# Designing a minibinder against barrier-to-autointegration factor-like protein

The target was barrier-to-autointegration factor-like protein from Pancrustacea.

Target sequence: MSSTSQKHRNFVAEPMGEKPVTELAGVGEVLGSRLESQGFDKASVVLGQFLVLKKNKELFQDWMKDVCGANTKQSSDCYQCLSDWCDEFL

Starting binder sequence: SEAEAEREAARVKYQLVLDWYPMYEDLLDRLAAMVRAGLPRDSKKVAGTRPSIVGFIGMQEAYAPSLLDYPPFDARAFDRRIAEDKRRLRRIMQ

Co-folded model of the target and the binder:
Amino acid sequence: MSSTSQKHRNFVAEPMGEKPVTELAGVGEVLGSRLESQGFDKASVVLGQFLVLKKNKELFQDWMKDVCGANTKQSSDCYQCLSDWCDEFL
Amino acid sequence: SEAEAEREAARVKYQLVLDWYPMYEDLLDRLAAMVRAGLPRDSKKVAGTRPSIVGFIGMQEAYAPSLLDYPPFDARAFDRRIAEDKRRLRRIMQ
């Protein structure tokens, strides 16, 4: 918990609604643009992918590497952000 | 071979959509039940469940272009299903 970013804490503090993908921890403008170009323009769409992979961390990280070139830190941050959001709201 | 890899990638994407559909139907049913029970639109459970449904629809739409040349994928049936899903969601949330 003390190692989480402010971006992570902001995202998990409330329902995601229609937030853009760049509000996910680990996803900045570069990764966000790449995700958007693949049709993943909102955080909810990335949540959809996270859920279809059954919250499997390795599969999700592999997907992020393949779809937007995320490194291990970026995809781990995004994974944890979605996981914590799901724990709070699902 | 290259052709075999392309078919396998399409098969995996197609199977992911099929595997998730029962979960998606369950999420829709649960959302409808919450609204019928009078839970507010901004309640934690409603606001958490709705993005999961929207996300699944969006994920399928993101994958559909890559499946147009994959024979088991029926683009017309897909379009009808997506339209019906969006209509169901609007009706639930009215």

However plausible, the structures and binding effects described here were all predicted, and none was measured.

## 1. A47G and M59F

The predicted effect of A47G with M59F was a large decrease in binding relative to the starting design, which remained the running best. Binder A47 had rested on target P15, and binder M59 on target G48, Q49 and V52. The mutant could not be placed reliably on the target. A rigid ring may have fitted poorly, or glycine may have loosened the binder's second helix, but the two changes were not separated.

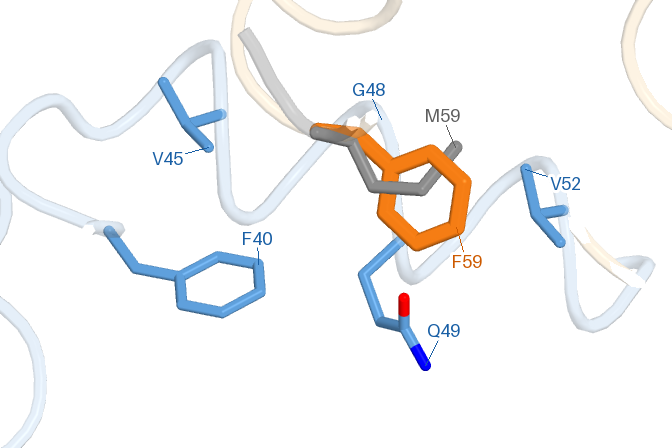
M59F near target F40, V45, G48, Q49 and V52, with the old side chain gray, the new one orange and target residues blue. The close-ups each come from a single predicted structure, whose polar contacts are dashed; some don't hold up in repeat predictions, and the text doesn't count them.

## 2. K44R

The K44R mutant was predicted to associate with the target about as readily as the running best, and was not kept. Like lysine, arginine formed a salt bridge with target E88 and lay against target F89. An added hydrogen bond to the target backbone at E88 brought no clear benefit.

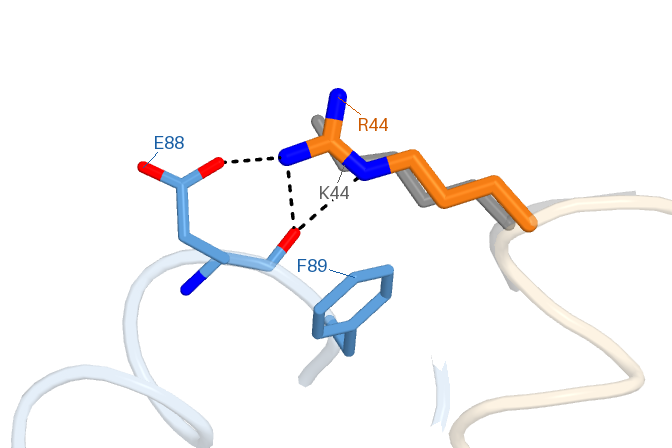
K44R beside target E88 and F89.

## 3. K44R and G55S

Placed in the running best, K44R and G55S shifted predicted binding very unfavorably. No dependable bound structure emerged. Since K44R alone had been neutral, G55S was the likely cause. Binder G55 had just grazed target S44, V45 and G48, perhaps leaving too little room for a side chain.

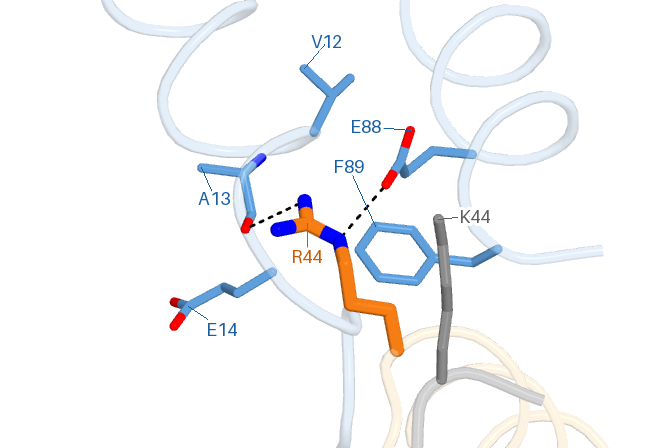
K44R with target V12, A13, E14, E88 and F89.

## 4. Y63F

Against the running best, the Y63F mutant lost heavily on predicted affinity. Binder Y63 had leaned on target F40 and hydrogen-bonded to target Q49. Phenylalanine retained the ring but lacked the hydroxyl, and the binder's placement became uncertain, suggesting that the hydrogen bond was an important anchor.

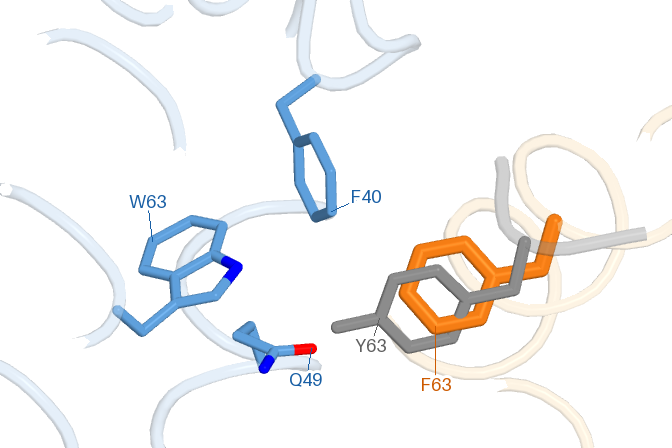
Y63F among target F40, Q49 and W63.

## 5. G48A

Built from the running best, the G48A mutant was predicted to be much the weaker binder. Binder G48 had made only glancing contact with target W85, F89 and L90, and the alanine version yielded no trustworthy complex. Those light contacts did not explain why a methyl group cost so much.

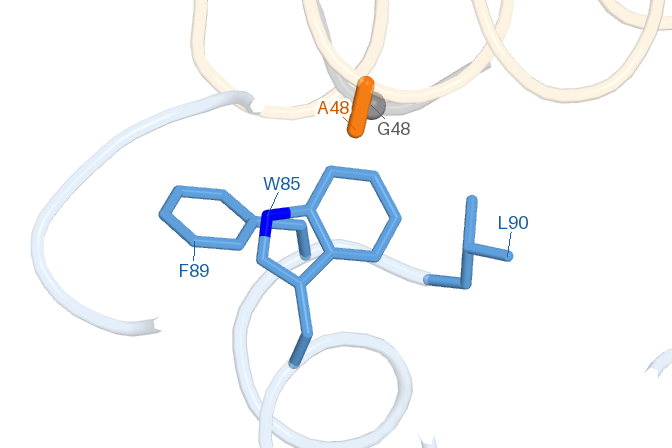
G48A facing target W85, F89 and L90.

## 6. G55L and F56L

Compared with the running best, the computed binding outcome for G55L with F56L was a large loss. Both original residues had skimmed target G48, and the mutant had no well-defined placement. Leucine at binder position 55 probably crowded the target helix, although losing the neighboring aromatic ring may also have mattered.

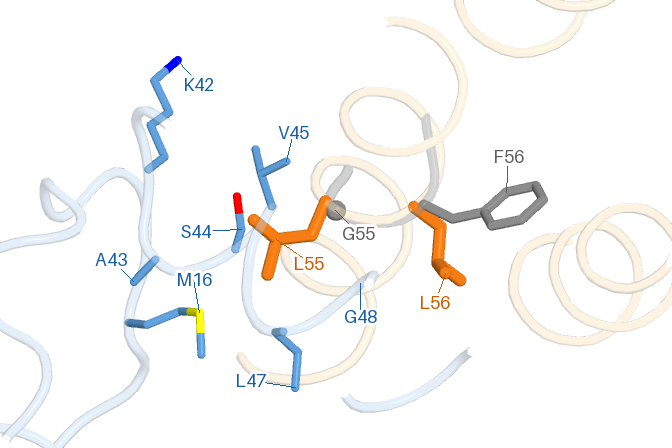
G55L and F56L laid onto the earlier pose, near target S44, V45, L47 and G48.

## 7. G55P

For G55P, the prediction was a steep decrease in binding from the running best. The close approach to target S44, V45 and G48 gave way to an uncertain arrangement. Proline adds bulk and lacks the amide hydrogen needed within a helix, so crowding and distortion were both plausible causes.

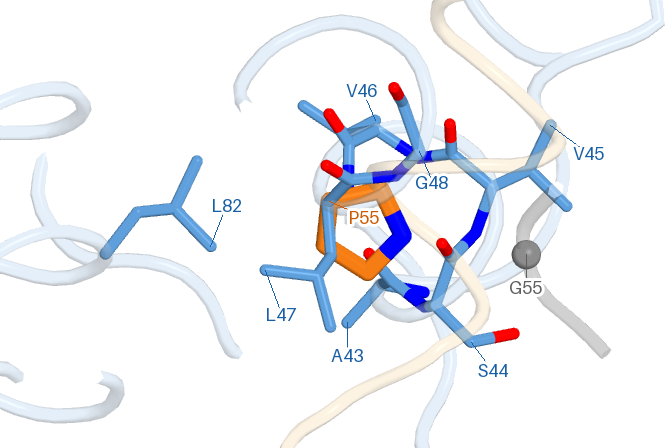
G55P laid onto the earlier pose, beside target S44, V45 and G48.

## 8. P51D

The P51D mutant was expected to associate with the target far more readily than the running best, and took its place. Binder P51 had sat against target M16 and W85. Aspartate preserved those contacts and added hydrogen bonds to the backbone of target M16 and G17. Elsewhere, binder K45 and S52 now met target L90, with the lysine hydrogen-bonding to its backbone.

Loops often expose backbone NH groups, which are good partners for a carboxylate. That pairing probably helped, and removing proline from the binder's helix may have helped too.

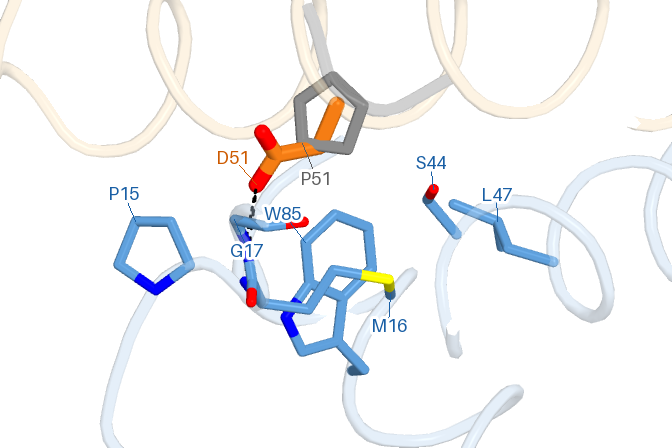
P51D with target P15, M16, G17 and W85.

## 9. K45I and S52E

Introducing K45I and S52E into the running best moved modelled binding sharply downward. Isoleucine lost the contacts that binder K45 had made with target L90. Binder E52 also left that residue and, in a shifted pose, only brushed target F40, Q49 and W63. Because L90 ended the target chain, removing a positive charge and adding a negative one near its terminal carboxylate may have been unfavorable. Neither change was tested alone.

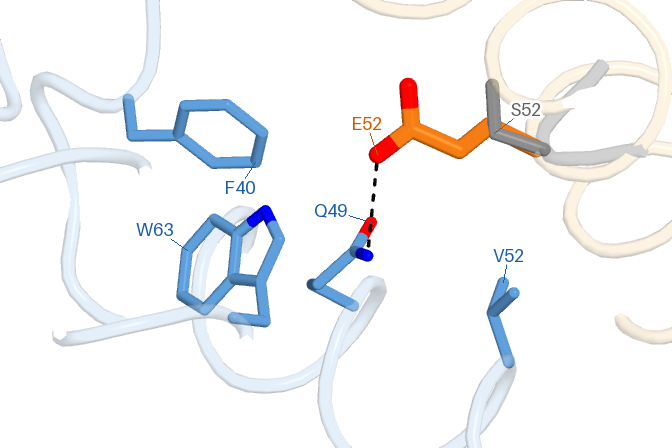
S52E near target F40, Q49, V52 and W63, with the old binder laid onto the new pose.

## 10. A47V and Y63N

The mutant carrying A47V and Y63N roughly tied with the running best on predicted affinity and was set aside. Binder V47 still touched target P15. Binder N63 gave up the packing against target F40 but retained the hydrogen bond to target Q49. Taken with Y63F, this suggested that the polar group mattered more than the ring, though the two mutants also differed elsewhere.

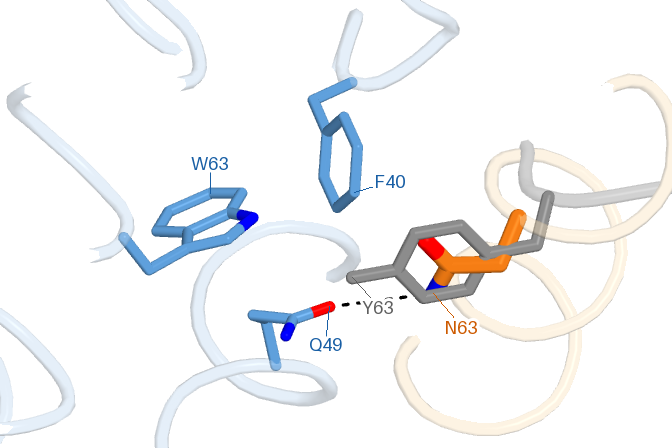
Y63N beside target F40, Q49 and W63.

## 11. W20G and S52A

Made from the running best, the mutant with W20G and S52A was predicted to be much the stronger binder, and both changes were carried forward. In the binder's first helix, W20 had pressed on target V52. Glycine hardly reached it, and binder M23 now packed there. Binder A52 maintained the contact with target L90.

Removing tryptophan may have let the helices settle better, and alanine may have suited a leucine neighbor better than serine did. The credit could not be assigned to either change alone.

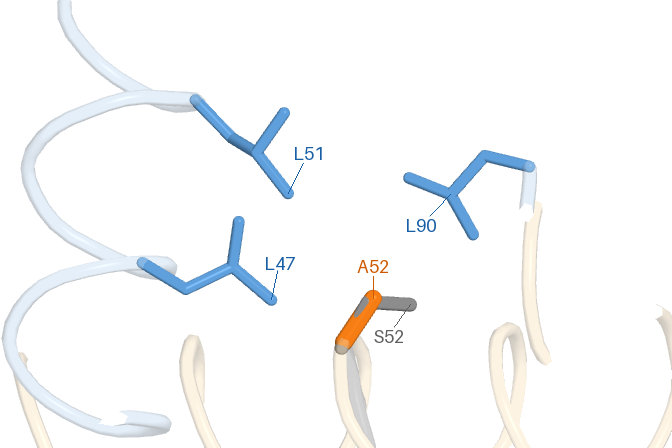
S52A with target L47, L51 and L90.

## 12. L16I and D51K

With the new running best as the reference, L16I with D51K produced a loss in predicted binding. Binder position 16 stayed against target V52. Binder K51 gained a salt bridge to target E18 and still hydrogen-bonded to the backbone of target G17, but lost the bond to target M16 and the packing on target W85. Aspartate seemed the better match for this loop, though L16I may have contributed.

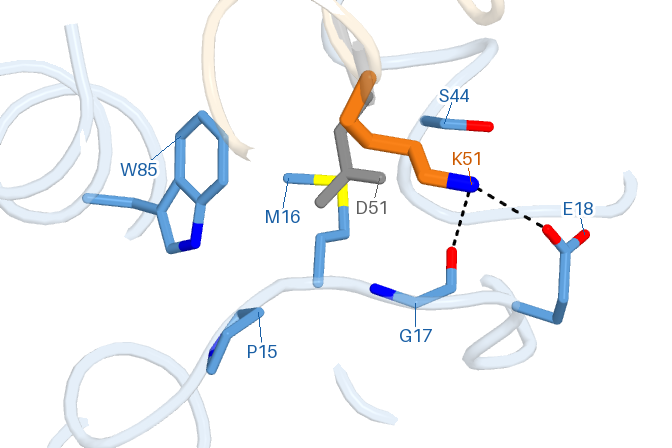
D51K among target M16, G17, E18, S44 and W85.

## 13. K44R

Tried in the current running best, K44R made essentially no difference to computed binding and was not retained. Both side chains paired with target E88 and lay on target F89, so either positive residue appeared adequate.

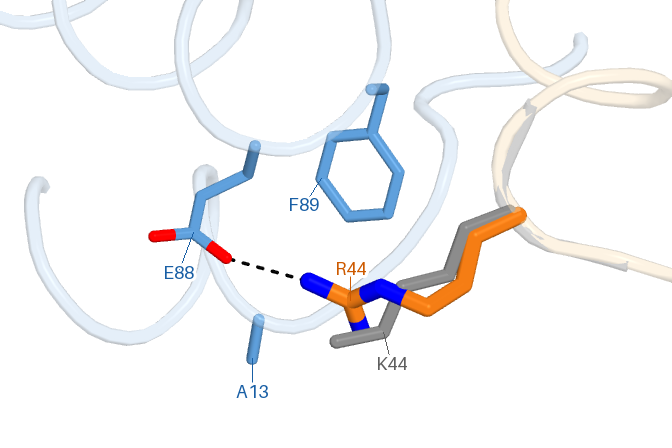
K44R near target A13, E88 and F89.

## 14. A47L and R50G

The mutant with A47L and R50G was modelled as binding about as readily as the running best, which stayed in place. Leucine rested on target P15 as alanine had. Binder R50 had only grazed target E18, which may explain why losing that contact cost little.

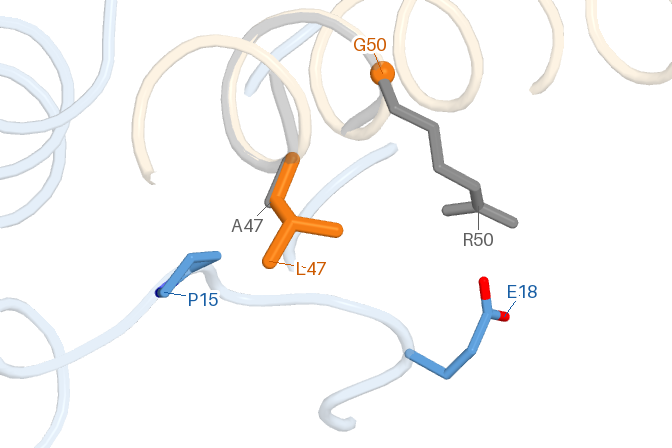
A47L and R50G with target P15 and E18.

## 15. A47D

Placed in the running best, A47D left predicted binding about where it was and was not adopted. Aspartate also contacted target P15, while binder M59 picked up target F40. Tolerance of both charged and hydrophobic residues suggested that binder position 47 was partly exposed to solvent.

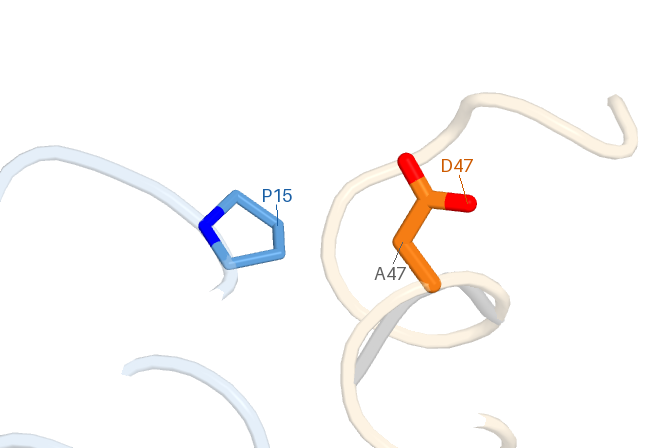
A47D next to target P15.

## 16. R80E

On expected affinity, the R80E mutant drew level with the running best and did not replace it. Neither residue at this site in the binder's third helix made lasting contact with the target, so the charge reversal was probably too remote to matter.

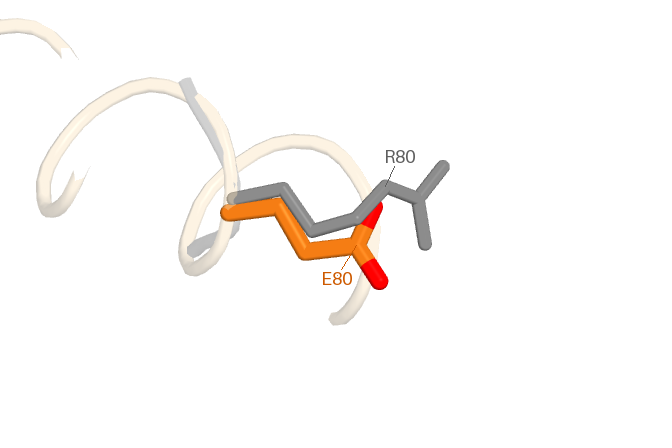
R80E, with no target residue close enough to be drawn.

## 17. L16G and G55D

The mutant with L16G and G55D was predicted to be a far weaker binder than the running best. It had no reliable docked arrangement. L16G removed a side chain that had covered target V52, while G55D put bulk and charge beside target S44, V45 and G48. Either could have hurt, but the result matched every earlier replacement of binder G55.

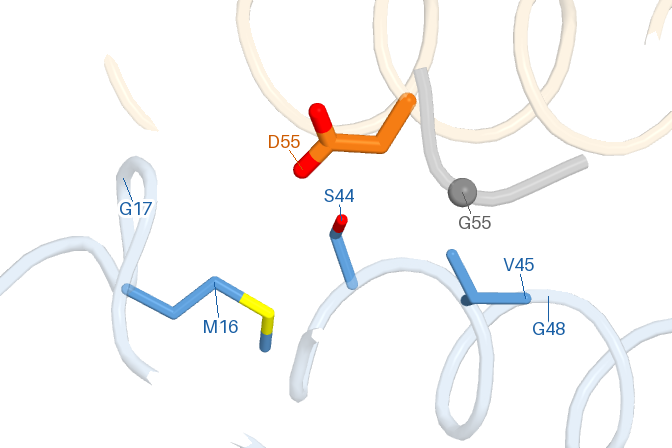
G55D facing target M16, G17, S44, V45 and G48.

## 18. K44R and G48M

Relative to the running best, the predicted binding outcome for K44R with G48M was a wash, and neither change was kept. Binder R44 traded the salt bridge with target E88 for a hydrogen bond to the backbone of target A13. Binder M48 packed against target W85 and F89, while binder K45 and A52 lost target L90, so gains and losses may have cancelled. With methionine accommodated here, the earlier G48A result could not be read as a simple size limit.

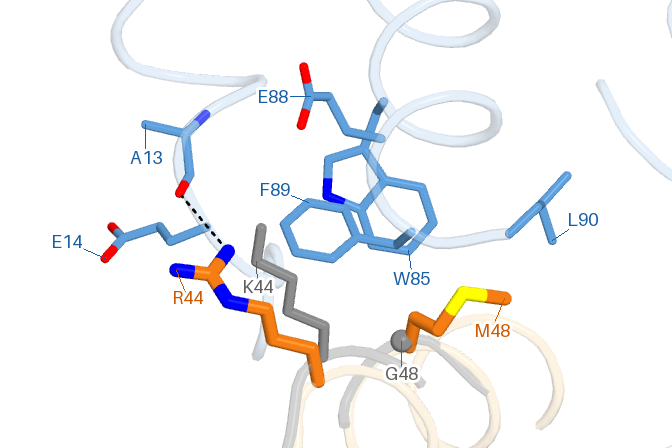
G48M and K44R with target A13, W85, E88, F89 and L90.

## The overall best design

The best design was mutant 11, which carried W20G, P51D and S52A and was predicted to bind far better than the starting design.

Final binder sequence: SEAEAEREAARVKYQLVLDGYPMYEDLLDRLAAMVRAGLPRDSKKVAGTRDAIVGFIGMQEAYAPSLLDYPPFDARAFDRRIAEDKRRLRRIMQ

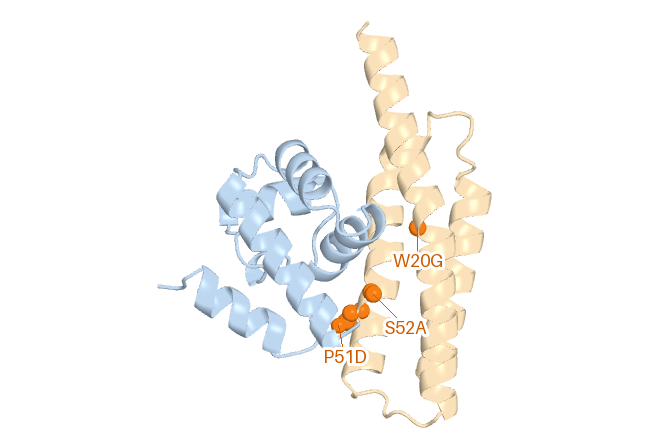
The whole final complex, with the target pale blue, the binder pale orange and the side chains that differ from the start as orange spheres.

## What this target wanted from a binder

The predictions favored an interface carried mainly by the binder's second helix, with two polar anchors. One was aspartate at position 51, facing the backbone of target M16 and G17. The other was a side chain at position 63 able to hydrogen-bond to target Q49, either tyrosine or asparagine. Between them, the predictions favored glycine at binder position 55, where the target helix passed close by.

Hydrophobic contacts surrounded these anchors in the best model. Binder L16, M23, F56 and M59 gathered around target V52, and binder A62 met target G39 and F40. Glycine at binder position 20 and alanine at 52 were favored as a pair. Near the target's C-terminus, lysine or arginine at binder position 44 suited target E88 and F89, while binder K45 and A52 held target L90. Binder positions 47, 50 and 80 appeared more forgiving.

The predictions argued against any of the side chains tried at binder position 55, proline or probably lysine at 51, and loss of the polar group at 63. They also disfavored K45I with S52E and A47G with M59F. Binder position 48 called for caution, since its tolerance seemed to depend on the replacement or on the surrounding sequence.